The target was a DUF3047 domain-containing protein.

Target sequence: MNRRMAWLTVFIPLPLLAAPDLEFPPAEIIDWDREVFEGETAYRLVEMEDREAIHALCESSASALYLEQEIDLRETPIIEWSWRIRGSYGEDIDESSREGDDYPVRLYAISDGGWRRWQTRAVNWVWASGKDQGESWPSAYADQVKMVALQSGEEKAGQWVTERRNIREDFARFHDREIETIDAIGLMSDCDDLDTSNEAWFGGIRLLPAEADD

Starting minibinder sequence: QEEFELTEEDKAELREFFGPDFDFSEFDNPDFLAHMLAFFRLLAFGKMTNEELRERFRAYLRERR

Structure prediction before any mutation:
């Protein structure tokens, strides 16, 4: 009695759905992997006024929180987050130099090239001290990283600021690369090159679909 | 599964970054691939230069032998 069981492949058509948002609240971000460059910036989950936040206390340190996750930019190209600083490092800082390459808050989108890791590129959105808002420049460490000042100086220090960027457009603009995915998101508060201290906060991070007219 | 075929452009980029004597058979070694991912991630955070990253690779290769 030899019967081959025919597998009935039932094709259930999936309904057409809008891409879901990806949300990373501070309570998840605090458990992200850590990368240490110099000392450790102290990251803690805190409650502030009406929200959870990542509190960053920086003392001559540079370390990051990051998530390795492939994100499909065809579905969710928009990254939205909020941050707050106690203060900048002063208007005379030259962030194009290694000695001035510290930021109270910065956020990363990383394209790692898949198995072609040598093609790694990053966009690093920063709150600058000396650079002007809207300025972009290559990282003082490596040209594979492009810095973009979304805020600068003290004007909005002490305030929660919400940032919104199209990752796909920013990689096209700053790297001349058309990408369909990123592979990691990271955040950092650093103060090691200036050998100083600072205090800053991060809110949650969201990945969103493009608006209809984009 | 993706196929890991190095194009001639890939080889030129790798030789430019790692030097003319880079051994492409390293791409058959999962431990090397893991180190490549980790080291290039450090560069992506903007706290490591290309030269410092190359030195880390040279140190890794020396210790493995």
């Amino acid at each position: 009695m030899n019967r081959r069981m025919a597998w009935l492949t039932v094709f259930i058509p999936l309904p057409l759905l809008a891409a879901p948002d990806l949300e990373f609240p501070p309570a998840e971000i605090i458990d992200w992997d850590r990368e240490v460059f110099e000392g450790e910036t102290a990251y803690r989950l805190v409650e502030m006024e009406d929200r959870e936040a990542i509190h960053a206390l920086c003392e001559s340190s540079a370390s990051a929180l990051y998530l390795e996750q492939e994100i499909d930019l065809r579905e969710t190209p928009i990254i939205e987050w909020s941050w707050r600083i106690r203060g900048s490092y002063g208007e005379d800082i030259d962030e194009s130099s290694r000695e001035g390459d510290d930021y109270p808050v910065r956020l990363y989108a990383i394209s790692d090239g898949g198995w072609r890791r040598w093609q790694t590129r990053a966009v690093n959105w920063v709150w600058a001290s000396g650079k002007d808002q809207g300025e972009s420049w290559p990282s003082a460490y490596a040209d594979q990283v492009k810095m973009v000042a979304l805020q600068s100086g003290e004007e909005k220090a002490g305030q929660w600021v919400t940032e919104r960027r199209n990752i796909r457009e920013d990689f096209a603009r700053f790297h001349d690369r058309e990408i369909e995915t990123i592979d990691a998101i990271g955040l950092m508060s650093d103060c090691d090159d200036l050998d100083t201290s600072n205090e800053a906060w991060f809110g949650g991070i969201r990945l969103l679909p493009a608006e209809a007219d984009d | 599964q993706e196929e890991f075929e190095l194009t001639e452009e890939d080889k030129a980029e790798l030789r430019e970054f790692f030097g003319p004597d880079f051994d492409f058979s390293e791409f058959d070694n999962p431990d090397f691939l893991a180190h490549m991912l980790a080291f290039f991630r450090l560069l992506a955070f903007g706290k490591m230069t290309n030269e410092e990253l190359r030195e880390r690779f040279r140190a890794y290769l020396r210790e493995r032998r």

All structures and binding changes described here were predicted by a computational model, not observed in experiments.

Trial 1 combined the binder mutations E13R and R41Y. Glu13 had hydrogen-bonded to the target's Trp118 and Gln119, while Arg41 had formed salt bridges with its Glu35 and Glu68 and a hydrogen bond with Tyr66. The pair underperformed in silico. Arg13 merely rested against Trp118, and Tyr41 lay against the target's Glu68, Ile110, Asp112 and Ala184, hydrogen-bonding to the Asp183 backbone. Lost polar bonds at either site could have been responsible.

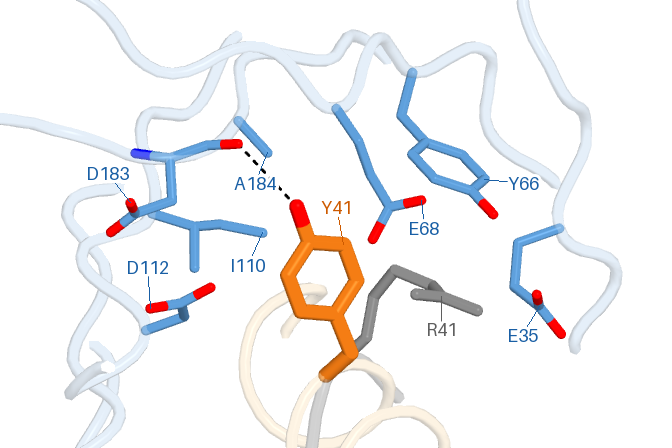
R41Y among target Glu35, Tyr66, Glu68 and Ile110, with the old side chain gray, the new one orange and target residues blue. Each close-up shows one of several predicted models, with close polar atoms joined by dashes; only those that persist from model to model count as bonds in the text.

Trial 2 paired F27V with N50Q, where Phe27 had leaned on target Trp118 and Asn50 had hydrogen-bonded to target Gln144. Computed binding went down. Gln50 kept that bond, whereas the smaller Val27 hardly reached Trp118, but neither mutation could be blamed individually.

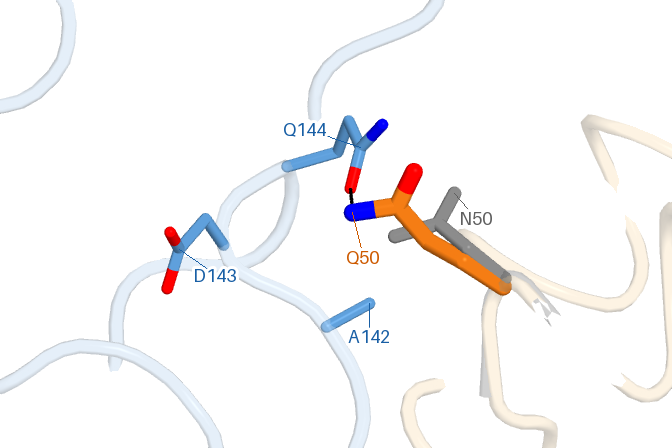
N50Q beside target Ala142, Asp143 and Gln144.

In trial 3, L37G removed a side chain in the binder's third helix that had rested on target Arg117. The variant outperformed the parent sequence in silico and took its place. Gly37 only grazed Arg117, and glycine usually destabilizes helices, so the gain had no evident structural explanation.

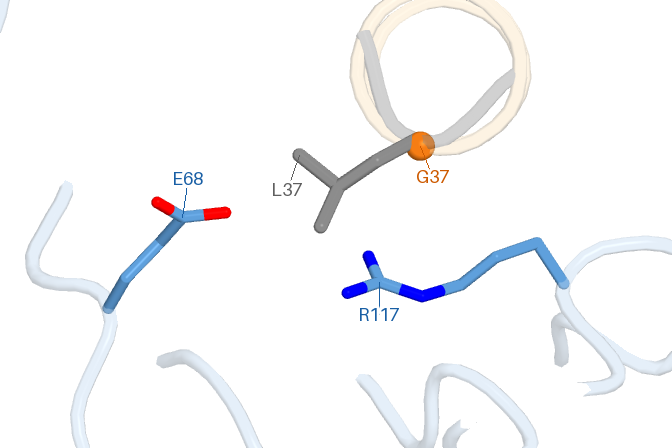
L37G near target Glu68 and Arg117.

Trial 4 introduced F4P in the binder's opening loop, where Phe4 had lain against target Trp115. Computed binding held steady, and the mutation was not adopted. Proline met the same tryptophan, suggesting that a small nonpolar ring sufficed.

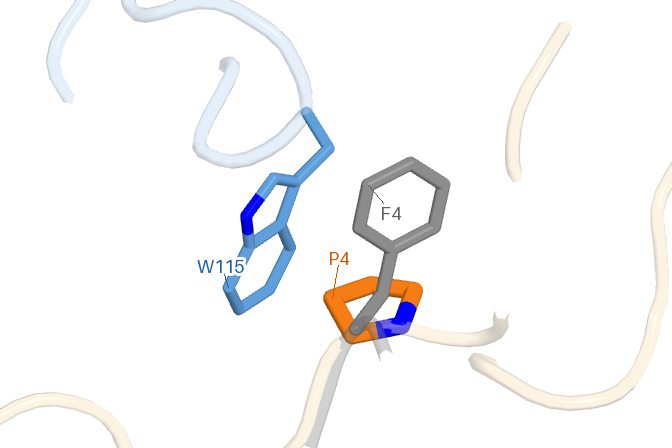
F4P against target Trp115.

Trial 5 tested K47S and M48I in the loop after the binder's third helix. Lys47 had formed salt bridges with the target's Asp102, Asp190, Asp192 and Asp193, and Met48 had brushed its Tyr141 and Ala142. By the model, the variant was about as likely to bind as the parent sequence, which stayed. Ser47 retained only a contact with target Phe37, and Ile48 remained peripheral. The salt bridges may have been worth little after the cost of shedding water and of placing lysine near target Arg106.

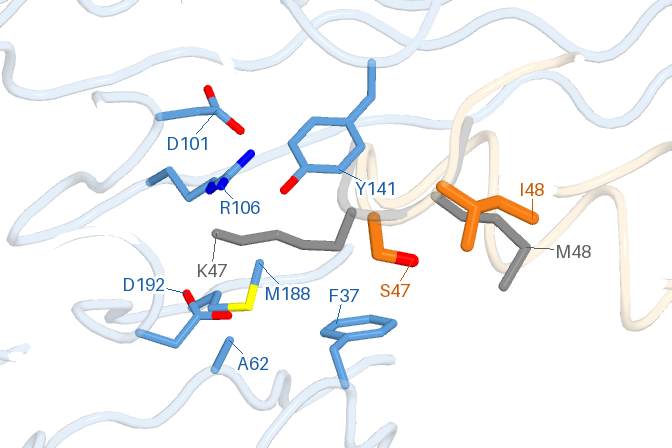
K47S and M48I with target Phe37, Asp101, Arg106, Tyr141 and Asp192.

Trial 6 brought together F17L and F45N. Phe17 had scarcely reached target Gln144, while Phe45 had nestled among the target's Glu35, Phe37, Ala64, Tyr66, Tyr108 and Ile110. The pair made little predicted difference and was set aside. Asn45 covered less of that largely nonpolar patch but hydrogen-bonded to Tyr108, and Leu17 gained contact with target Trp118. Gains and losses may have cancelled.

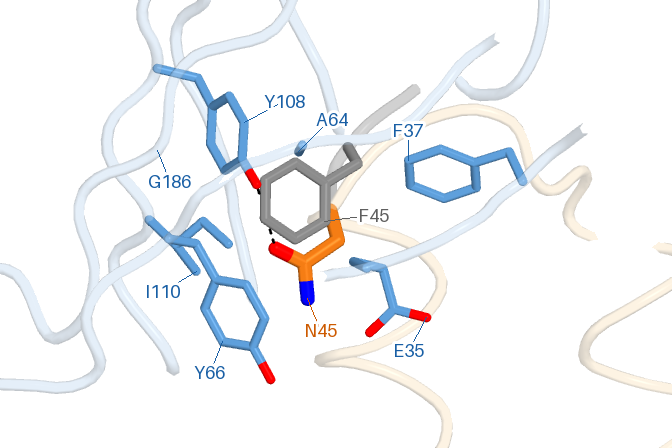
F45N amid target Glu35, Phe37, Tyr66, Tyr108 and Ile110.

With L42D, trial 7 placed an acid where the binder's leucine had touched target Glu35 and Phe37. Computed binding was essentially unchanged, so the parent sequence remained. Asp42 found no lasting partner, and the binder's Arg41 lost its bonds to target Glu35 and Tyr66, hinting that these interactions were dispensable.

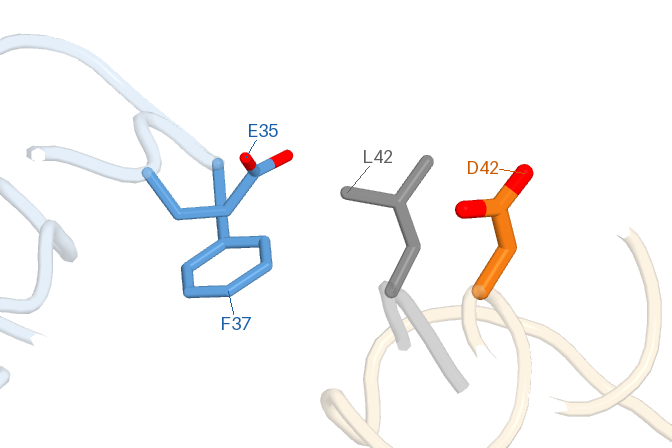
L42D near target Glu35 and Phe37.

Trial 8 joined F4P to R41L, replacing the phenylalanine on target Trp115 and the arginine bonded to target Glu35, Glu68 and Tyr66. This design was expected to be a stronger binder and became the parent sequence. Pro4 stayed on Trp115, while Leu41 settled against the target's Tyr66, Glu68 and Ile110. Because F4P alone had been neutral, R41L probably supplied the gain. A compact hydrophobic side chain may have suited the tyrosine and isoleucine better than a charged one.

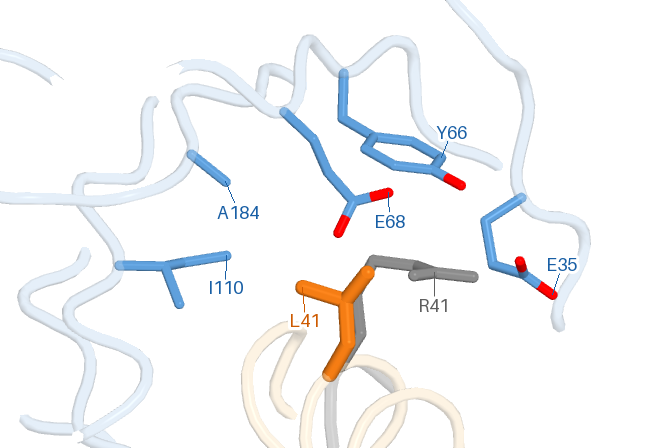
R41L with target Glu35, Tyr66, Glu68, Ile110 and Ala184.

Trial 9 combined F27V and M48I. Phe27 had contacted the target's Trp115 and Trp118, and Met48 had skimmed its Tyr141 and Ala142. The variant performed like the parent sequence in silico and was not kept. Val27 largely withdrew from the tryptophans, while Ile48 reached target Phe37. Either that contact compensated, or Phe27 mattered little and N50Q had caused the decline in trial 2.

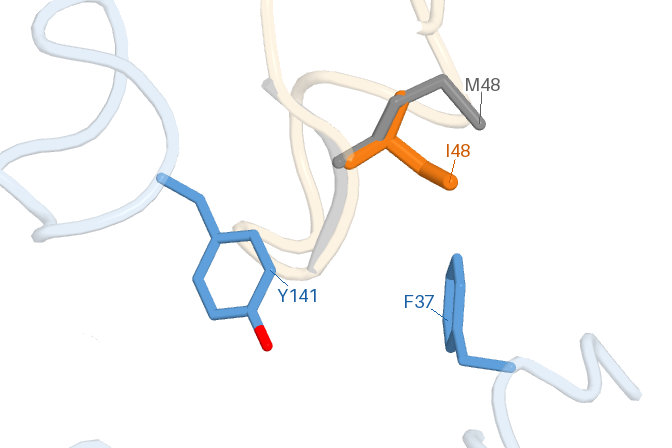
M48I near target Phe37 and Tyr141.

In trial 10, L14V and F40L shrank binder side chains that had pressed on target Trp118, with Phe40 also meeting Arg117. Computed binding went down sharply. Val14 still touched Trp118, but Leu40 lay against the target's Arg117 and Thr120 instead. A broad aromatic face may have fitted the arginine and tryptophan better than leucine could, although L14V might also have contributed.

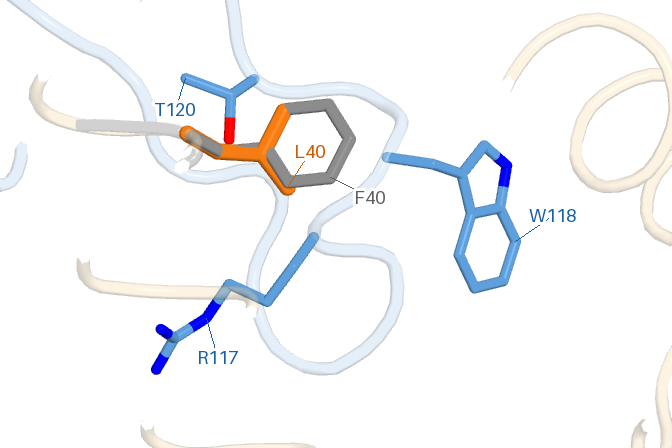
F40L beside target Arg117, Trp118 and Thr120.

Trial 11 made the mutations M36Q and G46M. Met36 had rested on the target's Arg117 and Trp118, and Gly46, just past the binder's third helix, had lightly contacted its Asp101, Arg106, Ser139, Tyr141 and Val145. The model judged this variant far less likely to bind. Gln36 left Trp118, Met46 met target Phe37, and the binder's Leu41 and Phe45 both lost some packing. Bulk at a close-fitting glycine may have displaced its neighbors, compounding the loss of nonpolar cover on the tryptophan.

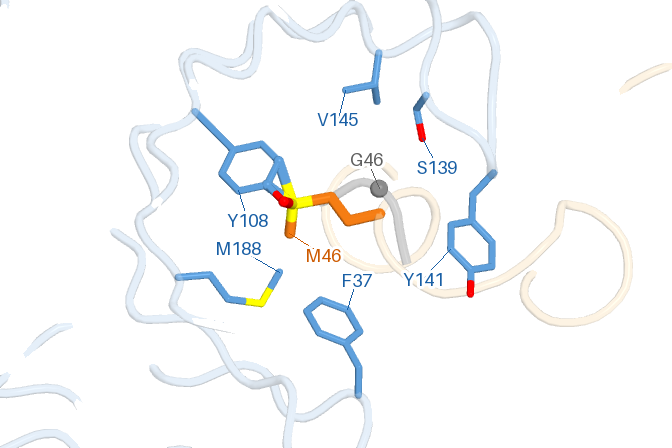
G46M among target Phe37, Tyr108, Ser139, Tyr141, Val145 and Met188.

Trial 12 tested L43D alone, at a third-helix leucine that had lain against target Ala142 and Gln144. The mutation was expected to hurt binding. Asp43 made only glancing contact there, and the hydrogen bond from binder Asn50 to Gln144 disappeared. A short, charged side chain was probably a poor substitute for leucine's nonpolar surface.

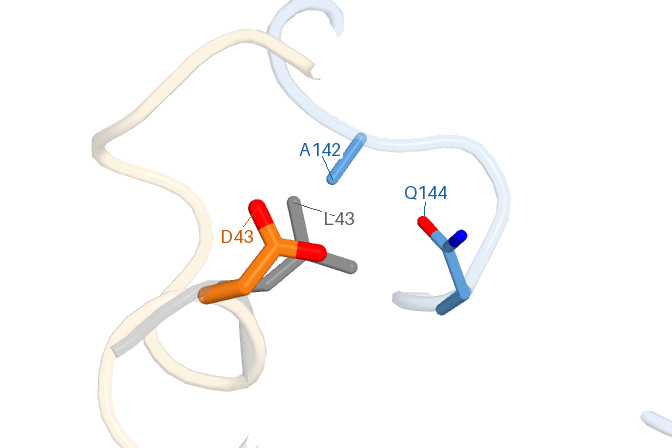
L43D beside target Ala142 and Gln144.

Trial 13 paired F40L with L43N, altering the binder's contacts with target Arg117 and Trp118 and with target Ala142 and Gln144, respectively. The design underperformed by a wide margin in silico. Leu40 kept both partners this time, but Asn43 mostly lost touch with its own. The result fitted a preference for an aromatic ring at 40 and a hydrophobic side chain at 43, without separating their effects.

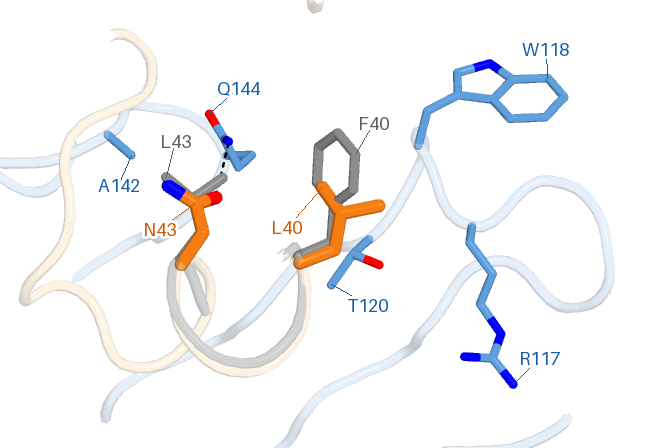
F40L and L43N with target Arg117, Trp118, Thr120, Ala142 and Gln144.

Trial 14 combined M36Q and F45N, where Met36 had touched target Arg117 and Trp118 and Phe45 had covered the patch around target Tyr66, Tyr108 and Ile110. A weaker binder was predicted. Gln36 again lost Trp118, and Asn45 held only the target's Phe37 and Tyr108. Since F45N had been tolerated alongside F17L, suspicion fell more on M36Q, though neither was tried alone.

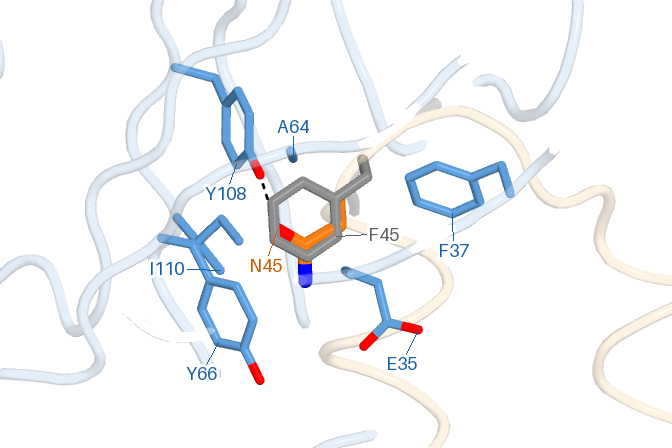
F45N with target Phe37, Ala64, Tyr66, Tyr108 and Ile110.

Trial 15 introduced E5L and E13M. Glu5 had sat at the fringe of target Trp115 and Arg116, while Glu13, in the binder's first helix, had hydrogen-bonded to target Trp118 and Gln119. Computed binding fell. Leu5 stayed marginal, and Met13 touched Trp118 without making those bonds. As with E13R, the loss of glutamate's hydrogen-bond acceptors was a plausible but unproven cause.

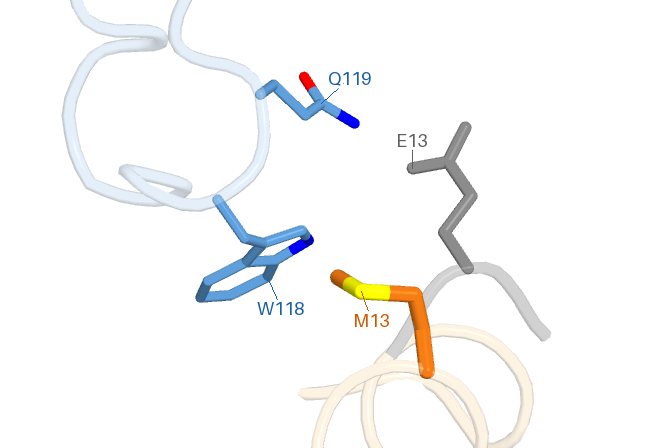
E13M beside target Trp118 and Gln119.

Trial 16 applied L42D to the current parent sequence, in which Leu42 touched target Glu35. It was expected neither to help nor to hurt, and was not retained. Asp42 contacted the target's Phe37 and Glu35 despite sharing the latter's charge, again suggesting a tolerant position.

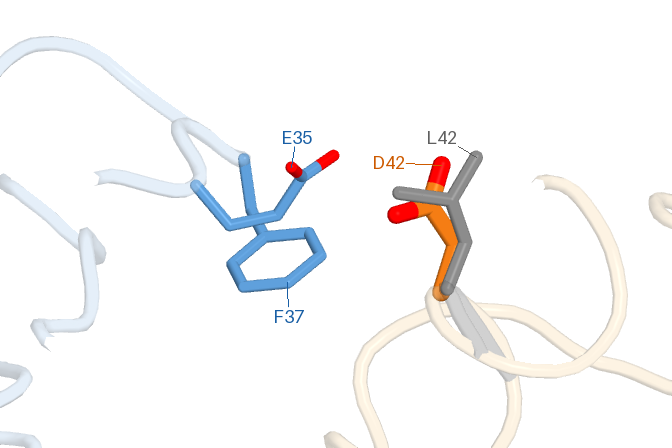
L42D next to target Glu35 and Phe37.

Trial 17 made E3L in the binder's opening loop, where Glu3 had no persistent contact with the target. Computed binding stayed about level, and the parent sequence stood. Leu3 reached target Trp115, but extra packing from a probably flexible terminus seemed to add little.

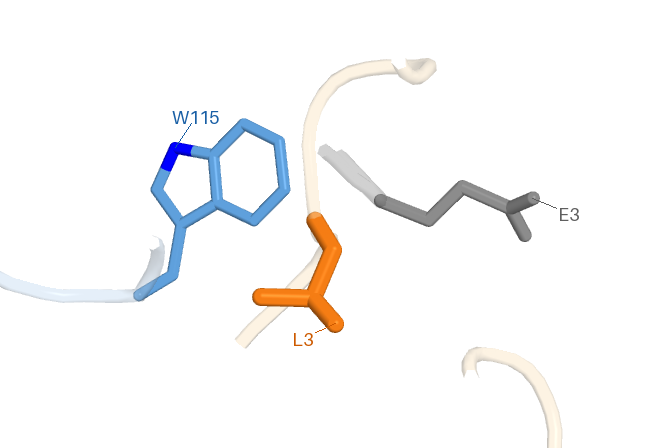
E3L near target Trp115.

The best design overall came from trial 8 and carried F4P, L37G and R41L. It outperformed the starting design in silico, and its interface was predicted with confidence.

Final sequence: QEEPELTEEDKAELREFFGPDFDFSEFDNPDFLAHMGAFFLLLAFGKMTNEELRERFRAYLRERR

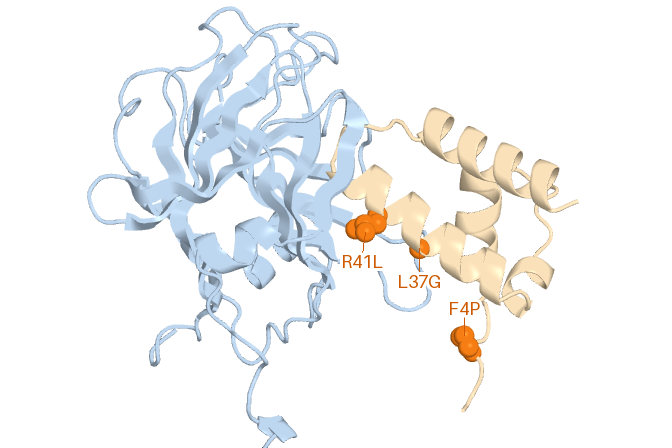
The whole final complex, with the target pale blue, the binder pale orange and the side chains that differ from the start as orange spheres.

The predictions favored a binder that surrounded the target's loop from Trp115 to Gln119 with nonpolar side chains and well-placed polar bonds. On the binder, that meant aromatic Phe40 and hydrophobic Met36 against target Arg117 and Trp118, supported by Leu14, with Glu13 accepting hydrogen bonds. The evidence for each came from paired mutations. The third helix also did best with leucine at 41, facing target Tyr66 and Ile110, and leucine at 43, facing target Ala142 and Gln144. Glycine was preferred to leucine at 37, for unclear reasons, and remained the safer choice at 46.

Binder positions 3, 4, 42 and 48 appeared permissive, and even the well-connected Phe45 and Lys47 could each be replaced without predicted loss in one pairing, so extensive contact did not by itself make a residue essential. The predictions argued against a short polar side chain at 43 and, less directly, against leucine at 40, glutamine at 36, added bulk at 46 and giving up glutamate at 13.